User: The target is a PD(D/E)XK endonuclease domain-containing protein: MKKFTISTATRKKAEKRAADLPLLNNSIRKGKGAAVAYIGEALVLHLEGGEIKDTYDYDLIDRNGVKIDVKTKERKVAPRSNYNCTVADFNTKQKCDRYAFVSVLNDMKTAWYLGSISKEEFYKKAVFRKKGELDPDSSPNYPFKFTADCYNIPTSELELE

The starting nanobody is: QVQLQESGGGLVQPGGSLRLSCAASGFTFSKYDMSWVRQAPGEGREWVSGIDSTGSFTDYADSVKGRFTIARDNVKNTLYLLMDSLKSDDTAVYYCAKEHKFSTSPDPDEGYSWGQGTQVTVSS

Folding the sequences together gives this model.
């Protein structure tokens, strides 16, 4: 995983872009989700180069024409290599070549590039989890049931280059 | 090689106005987002305003919103801050900053290329 400090200007731009988007219920938390997504795309663009496209199927095209969809998760604590990276089942139809995964802290001052993986390789390695299934990695004191059908891969399985 | 030179600071009474300028060289100015950052005596640095590379997207800290206007001239390679309705709380050194969006350093000051700053003093 590669750790980055997010500039104040980048954080402020992300917040303003999120505030300017049409929102179904005008929630600050939904607006923050859009700000976090912008930071993840900006980080992958910073690392890979290319051009932002922001389509349903992918977020950017790198310098080699590779279509990348960026999955960004807001976190309370730093990510660990054994944490899962997730693609929801309803997103599996996206027409992209690779997934890139980013974690962003709640204050949007720190981000991690977790890595990337080809879409083909992701589905070879991923474990499918059904909505309502108990997460076998959750603790007995804090059980977690999956809220949607999804595919999970450990962060350690991602490529960093 | 990045060089940023601020000017236009000075002493002004409350309610007064100033225009800060920042001459940029050593990089392709029109490709980079720019910011103004200020530092009051004995305090940390505070982001004041930012402008994207084209000038079409601007933002401001809540403390200056409605009073300050950021602008850029990509032909003259110059960043501006128009400050109206100045208050004593605006007293600070104002820095022109070329922001690196992401940095590997934990020091937030390492994420910028800085000018030398220009002093703004608001006093009656």
């Amino acid at each position: 995983m590669k750790k980055f400090t997010i500039s104040t200007a980048t954080r402020k731009k992300a917040e303003k872009r999120a505030a300017d988007l049409p929102l179904l219920n005008n929630s600050i938390r939904k607006g923050k989700g859009a700000a976090v997504a912008y930071i993840g795309e900006a980080l992958v663009l910073h690392l890979e180069g290319g051009e932002i496209k922001d389509t349903y199927d992918y977020d950017l095209i790198d310098r080699n024409g590779v279509k990348i969809d960026v999955k960004t998760k807001e976190r309370k604590v730093a990510p660990r290599s054994n944490y899962n990276c997730t693609v929801a089942d309803f997103n599996t139809k996206q027409k992209c070549d690779r997934y890139a995964f980013v974690s962003v802290l709640n204050d949007m001052k720190t981000a991690w590039y977790l890595g990337s993986i080809s879409k083909e390789e992701f589905y070879k390695k991923a474990v499918f989890r059904k909505k309502g299934e108990l997460d076998p990695d959750s603790s007995p004191n804090y059980p977690f049931k999956f809220t949607a059908d999804c595919y999970n891969i450990p962060t350690s399985e991602l490529e960093l280059e | 090689q990045v060089q940023l030179q601020e000017s236009g600071g000075g002493l002004v009474q409350p309610g007064g106005s100033l225009r800060l300028s920042c001459a940029a060289s050593g990089f392709t100015f029109s490709k980079y987002d720019m910011s103004w950052v200020r530092q009051a005596p004995g305090e940390g640095r505070e982001w004041v305003s930012g402008i994207d590379s084209t000038g079409s997207f601007t933002d401001y800290a809540d403390s200056v919103k409605g009073r300050f206007t950021i602008a850029r001239d990509n032909v003259k390679n110059t960043l501006y801050l128009l400050m109206d309705s100045l208050k004593s709380d605006d007293t600070a050194v104002y820095y022109c900053a070329k922001e690196h969006k992401f940095s590997t350093s934990p020091d937030p000051d390492e994420g910028y290329s800085w000018g030398q700053g220009t002093q703004v003093t608001v006093s009656s």

How does it sit?

Reply: All structures and binding effects here are computed, not measured. Numbering runs sequentially along each chain rather than by an antibody scheme, and residues are the binder's unless marked as the target's.

CDR3 lies along the target's N-terminal segment. Lys101 and Ser103 pair backbone to backbone with target Ser7 and Thr5, while Glu99 and Ser105 add hydrogen bonds. Phe102 nestles among target Phe4, Ile6, Ala42, Leu43 and His46. Along the neighbouring helix, CDR1's Asp33 forms a salt bridge with target Lys13, framework Trp47 covers target Thr8 and Lys12, and CDR2's Phe57 rests against target Lys13, Lys16 and Arg17.

User: What do K31S, Y32A, K101P and P106D do?

Reply: Computed binding is essentially unchanged, so the start remains the incumbent, the best design so far. Pro101 removes a positive charge near target Lys13 and keeps the backbone bond, while Asp106 gains a salt bridge to target Lys3. Positions 31 and 32 make no lasting contact either way. These contacts don't explain the absence of a gain.

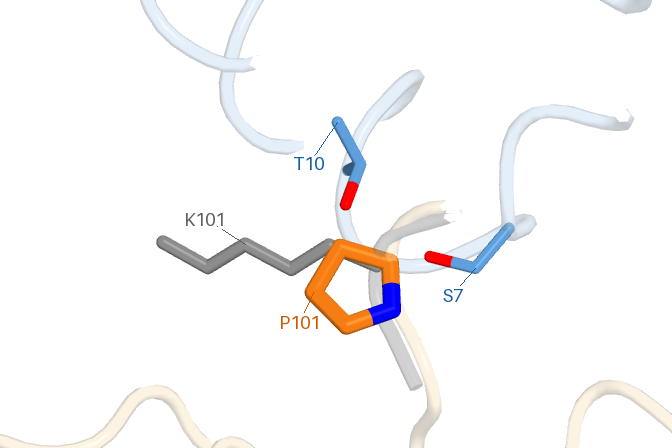
K101P beside target Ser7 and Thr10, with the old side chain gray, the new one orange and target residues blue. Dashes in these pictures mark polar contacts in a single prediction; a bond that most other predictions lack is treated as absent in the text.

User: And D52Y, D59Q, F102Y and S103F?

Reply: Predicted affinity decreases sharply, with no reliable binding pose. Asp52 and Asp59 only graze the target, but Phe102 and Ser103 are central. A hydroxyl in Phe102's largely nonpolar pocket, or a bulky neighbour, may fit poorly, though no mutation is isolated.

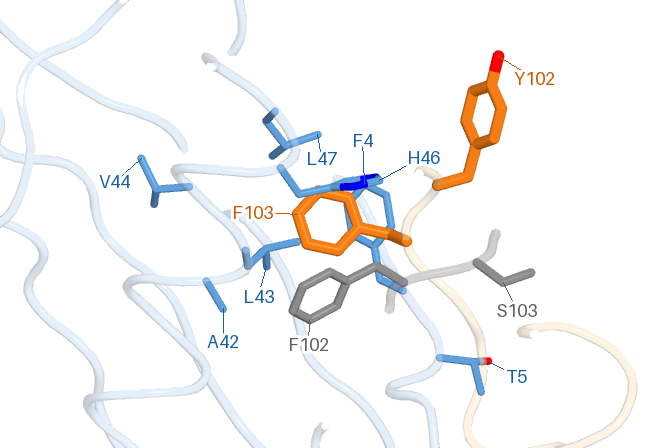
F102Y and S103F overlaid on the earlier pose, near target Phe4, Thr5, Leu43 and His46.

User: What about D59Q, K101P, D107Y and E110G?

Reply: Computed binding goes up, and all four mutations enter the incumbent. Where Asp59 only brushes target Lys12, Gln59 hydrogen-bonds to its backbone and leans on target Lys16. Pro101 again removes a likely repulsion. Tyr107 just reaches target Thr5, and position 110 stays out of contact. Unchanged Asp109 gains hydrogen bonds to target Thr8, although Glu99 and Thr104 lose some packing. The new bonds plausibly help, but the credit belongs to the set.

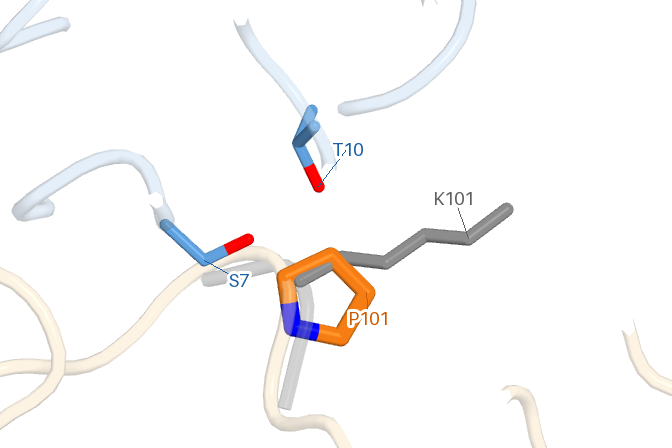
K101P with target Ser7 and Thr10.

User: How do E99M and Y107L fare?

Reply: They decrease predicted affinity, and the pose becomes uncertain. Methionine cannot reproduce Glu99's hydrogen bond to target Ser7, which may matter more than Tyr107's light touch on target Thr5.

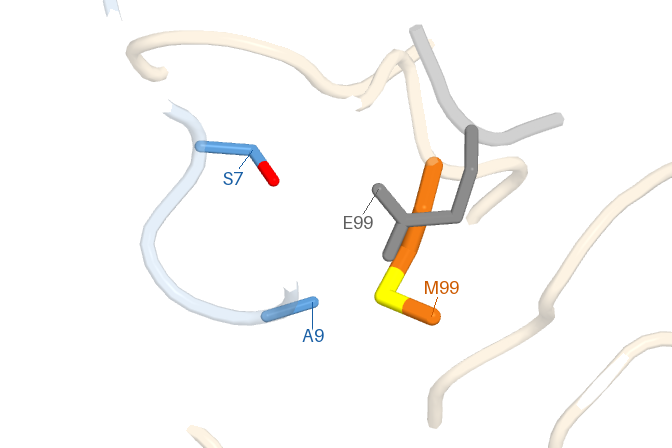
E99M near target Ser7 and Ala9.

User: What happens with S103R and D109N?

Reply: Computed binding goes down steeply, without a dependable pose. Arginine might crowd the backbone pairing with target Thr5, and neutral asparagine might weaken the bonds Asp109 makes to target Thr8.

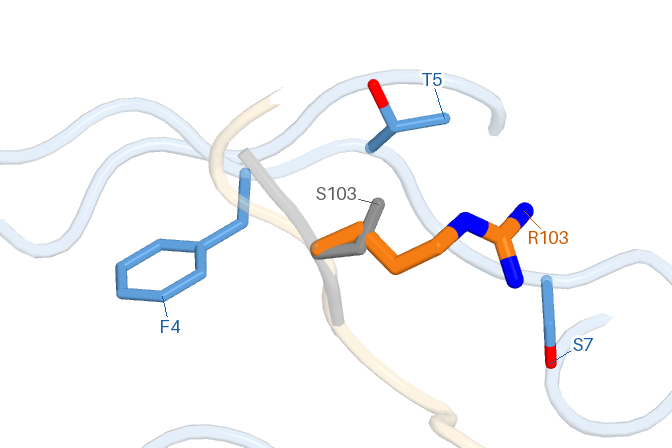
S103R beside target Phe4, Thr5 and Ser7.

User: And P106N with Y112L?

Reply: Predicted affinity decreases, and the variant cannot be placed reliably. Pro106 only skims target Thr5, as Tyr112 does target Ser7, Thr8 and Ala9, so contacts explain little. Losing proline may loosen the loop.

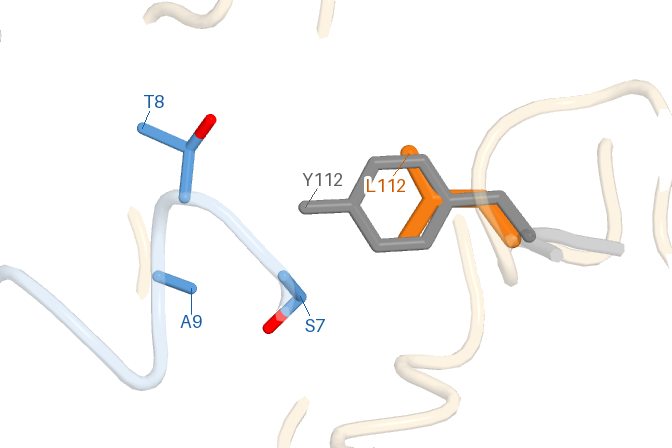
Y112L near target Ser7, Thr8 and Ala9.

User: What do F102L and S105F give?

Reply: A large decrease in predicted affinity, with no trustworthy pose. Leucine may underfill the aromatic ring's pocket, while Phe105 could disturb the backbone hydrogen bond to target Thr5.

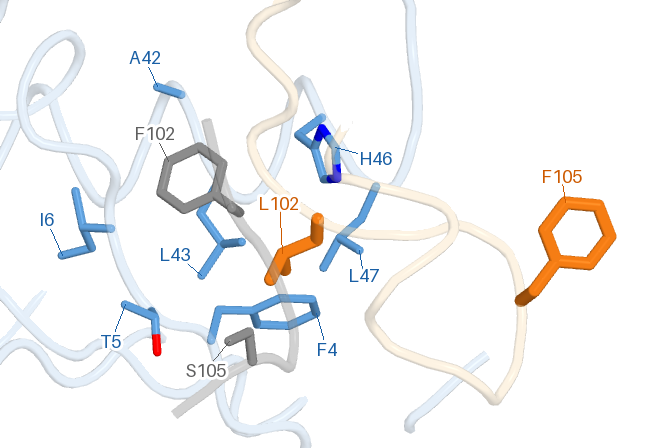
F102L and S105F overlaid on the earlier pose, near target Phe4, Thr5, Ile6 and Leu43.

User: How about P106Y and Y112Q?

Reply: Computed binding goes down. Position 106 loses its faint contact, and Gln112 brushes only target Ser7. Thr104 regains packing against target Phe4, but Asp109 loses its bond to the backbone of target Thr8, suggesting an indirect cost through loop shape.

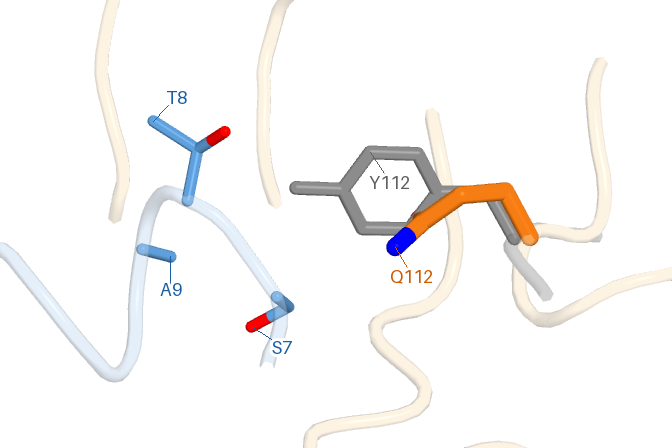
Y112Q beside target Ser7, Thr8 and Ala9.

User: What follows from D33Y, H100Y, S105T and Y107F?

Reply: Predicted affinity decreases, leaving the pose in doubt. Tyr33 cannot form the salt bridge with target Lys13, a plausible cause. Threonine also adds a branch where Ser105 bonds to target Thr5, whereas His100 and Tyr107 have little contact to lose.

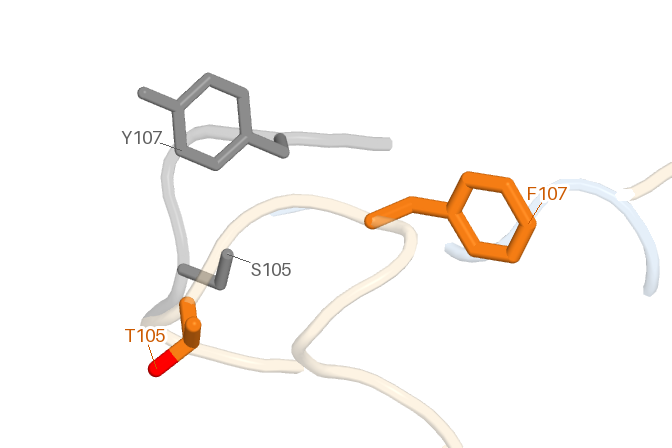
Y107F and S105T, with no target residue close enough to draw.

User: And F57Q with Y112L?

Reply: Computed binding goes up greatly, making this variant the incumbent. Gln57 gives up the ring's packing on target Lys13 and Lys16, only grazing the latter, and Leu112 just touches target Ser7. Meanwhile, Thr58's backbone gains a hydrogen bond to target Lys16 and Glu99 regains packing against target Ala9, though Gln59 loses its bond to target Lys12. A flexible polar residue may let CDR2 settle against this charged helix. Y112L also appears in a losing variant with P106N, but neither mutation here is tested alone.

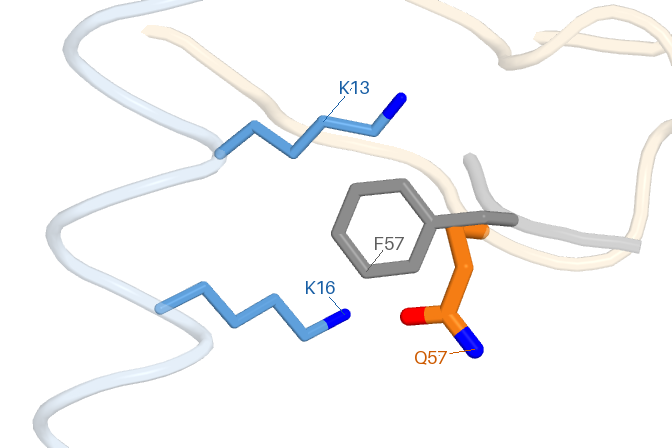
F57Q beside target Lys13 and Lys16.

User: What about D52T and E99F?

Reply: Predicted affinity decreases greatly, and no clear pose emerges. Phenylalanine removes Glu99's means of bonding to target Ser7 and adds bulk by target Ala9. Losing Asp52's negative charge near target Lys13 could contribute.

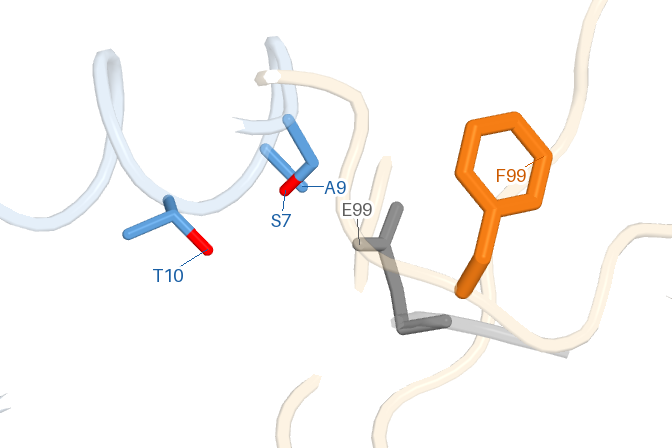
E99F overlaid on the earlier pose, near target Ser7, Ala9 and Thr10.

User: How do Q59E and F102W compare?

Reply: They send computed binding far down, with the pose unresolved. Tryptophan may be too large for Phe102's pocket. Glutamate would seem compatible with target Lys12 and Lys13, where Gln59 rests, but its own effect is unknown.

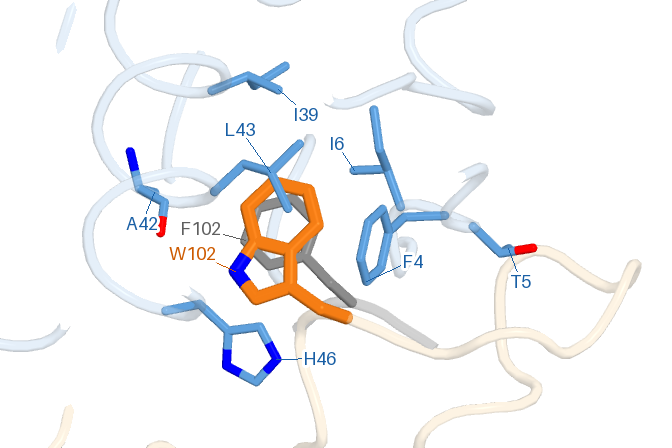
F102W among target Phe4, Ile6, Ala42, Leu43 and His46.

User: And E99N with S103L?

Reply: Predicted affinity decreases steeply, with no reliable placement. The shorter asparagine may not reach target Ser7, and leucine may hinder backbone pairing with target Thr5.

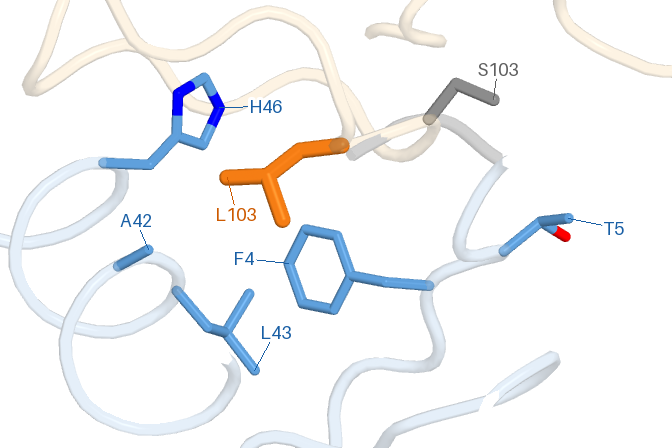
S103L near target Phe4, Thr5 and His46.

User: What do Q57F, Q59D, H100V and L112Y do?

Reply: Computed binding goes down sharply. Three mutations restore starting residues: Phe57 merely grazes target Arg17, while Asp59 and Tyr112 hold no stable contact. Val100, like histidine, brushes target Ser7. Trp47 loses its packing on target Thr8, Ala9 and Lys12, suggesting that this face lifts off the helix.

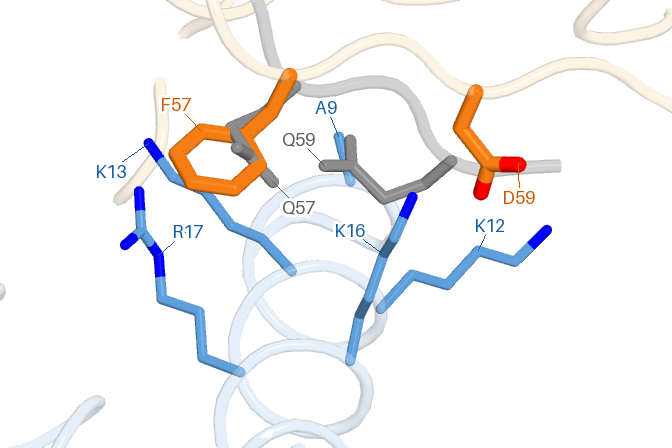
Q59D and Q57F near target Lys12, Lys13, Lys16 and Arg17.

User: What about F102L, S105G, Y107R and D109P?

Reply: There is a large decrease in predicted affinity, and the pose is uncertain. The variant removes both Phe102's ring and the Asp109 carboxylate beside target Thr8. Glycine and proline may also reshape the loop.

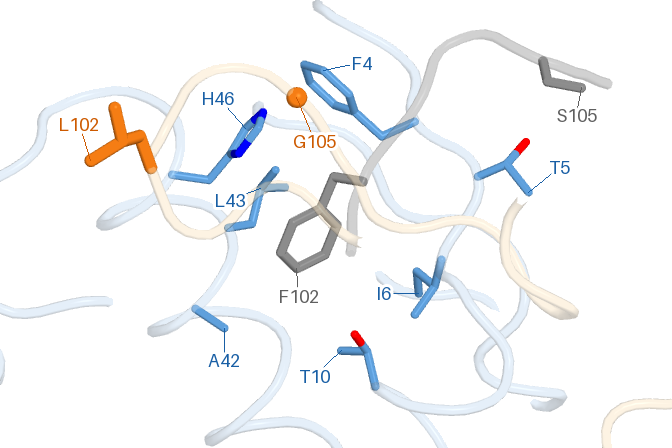
F102L and S105G overlaid on the earlier pose, near target Phe4, Thr5, Ile6 and Leu43.

User: And P101N, S105D, Y107N and P108E?

Reply: Computed binding goes far down. Asn101 keeps the backbone bond to target Ser7 and swaps packing on target Thr10 for a hydrogen bond. However, positions 105, 107 and 108 all lose touch with target Thr5. That loss, and perhaps flexibility from removing two prolines, apparently outweighs extra packing by Phe102 and Thr104.

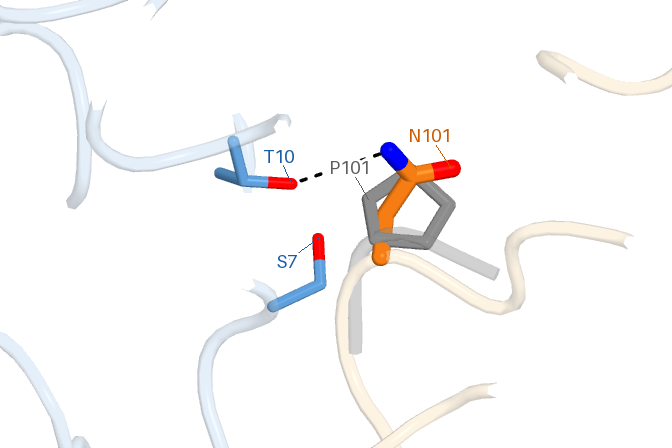
P101N beside target Ser7 and Thr10.

User: Which design is best overall?

Reply: The incumbent with F57Q, D59Q, K101P, D107Y, E110G and Y112L, whose predicted affinity increases greatly over the start: QVQLQESGGGLVQPGGSLRLSCAASGFTFSKYDMSWVRQAPGEGREWVSGIDSTGSQTQYADSVKGRFTIARDNVKNTLYLLMDSLKSDDTAVYYCAKEHPFSTSPYPDGGLSWGQGTQVTVSS

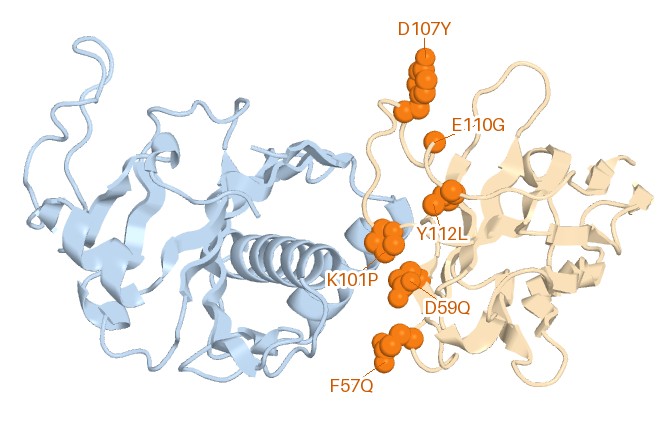
The final complex, with the target pale blue, the binder pale orange and side chains that differ from the start as orange spheres.

User: What does this target want from a binder?

Reply: The predictions favor a CDR3 whose backbone bonds to target Thr5 and Ser7, with proline at 101, small serines at 103 and 105, and Phe102 filling the hydrophobic pocket. They favor acidic residues with specific partners: Asp33 for target Lys13, Glu99 for target Ser7 and Asp109 for target Thr8. Along the lysine-rich helix, they favor Trp47's packing and neutral glutamines at 57 and 59, flanking Thr58's backbone bond.

They argue against leucine, tyrosine or tryptophan at 102, bulk at 103, and replacing Ser105 or those three acidic residues. Because every variant combines mutations, these preferences for individual positions remain inferences.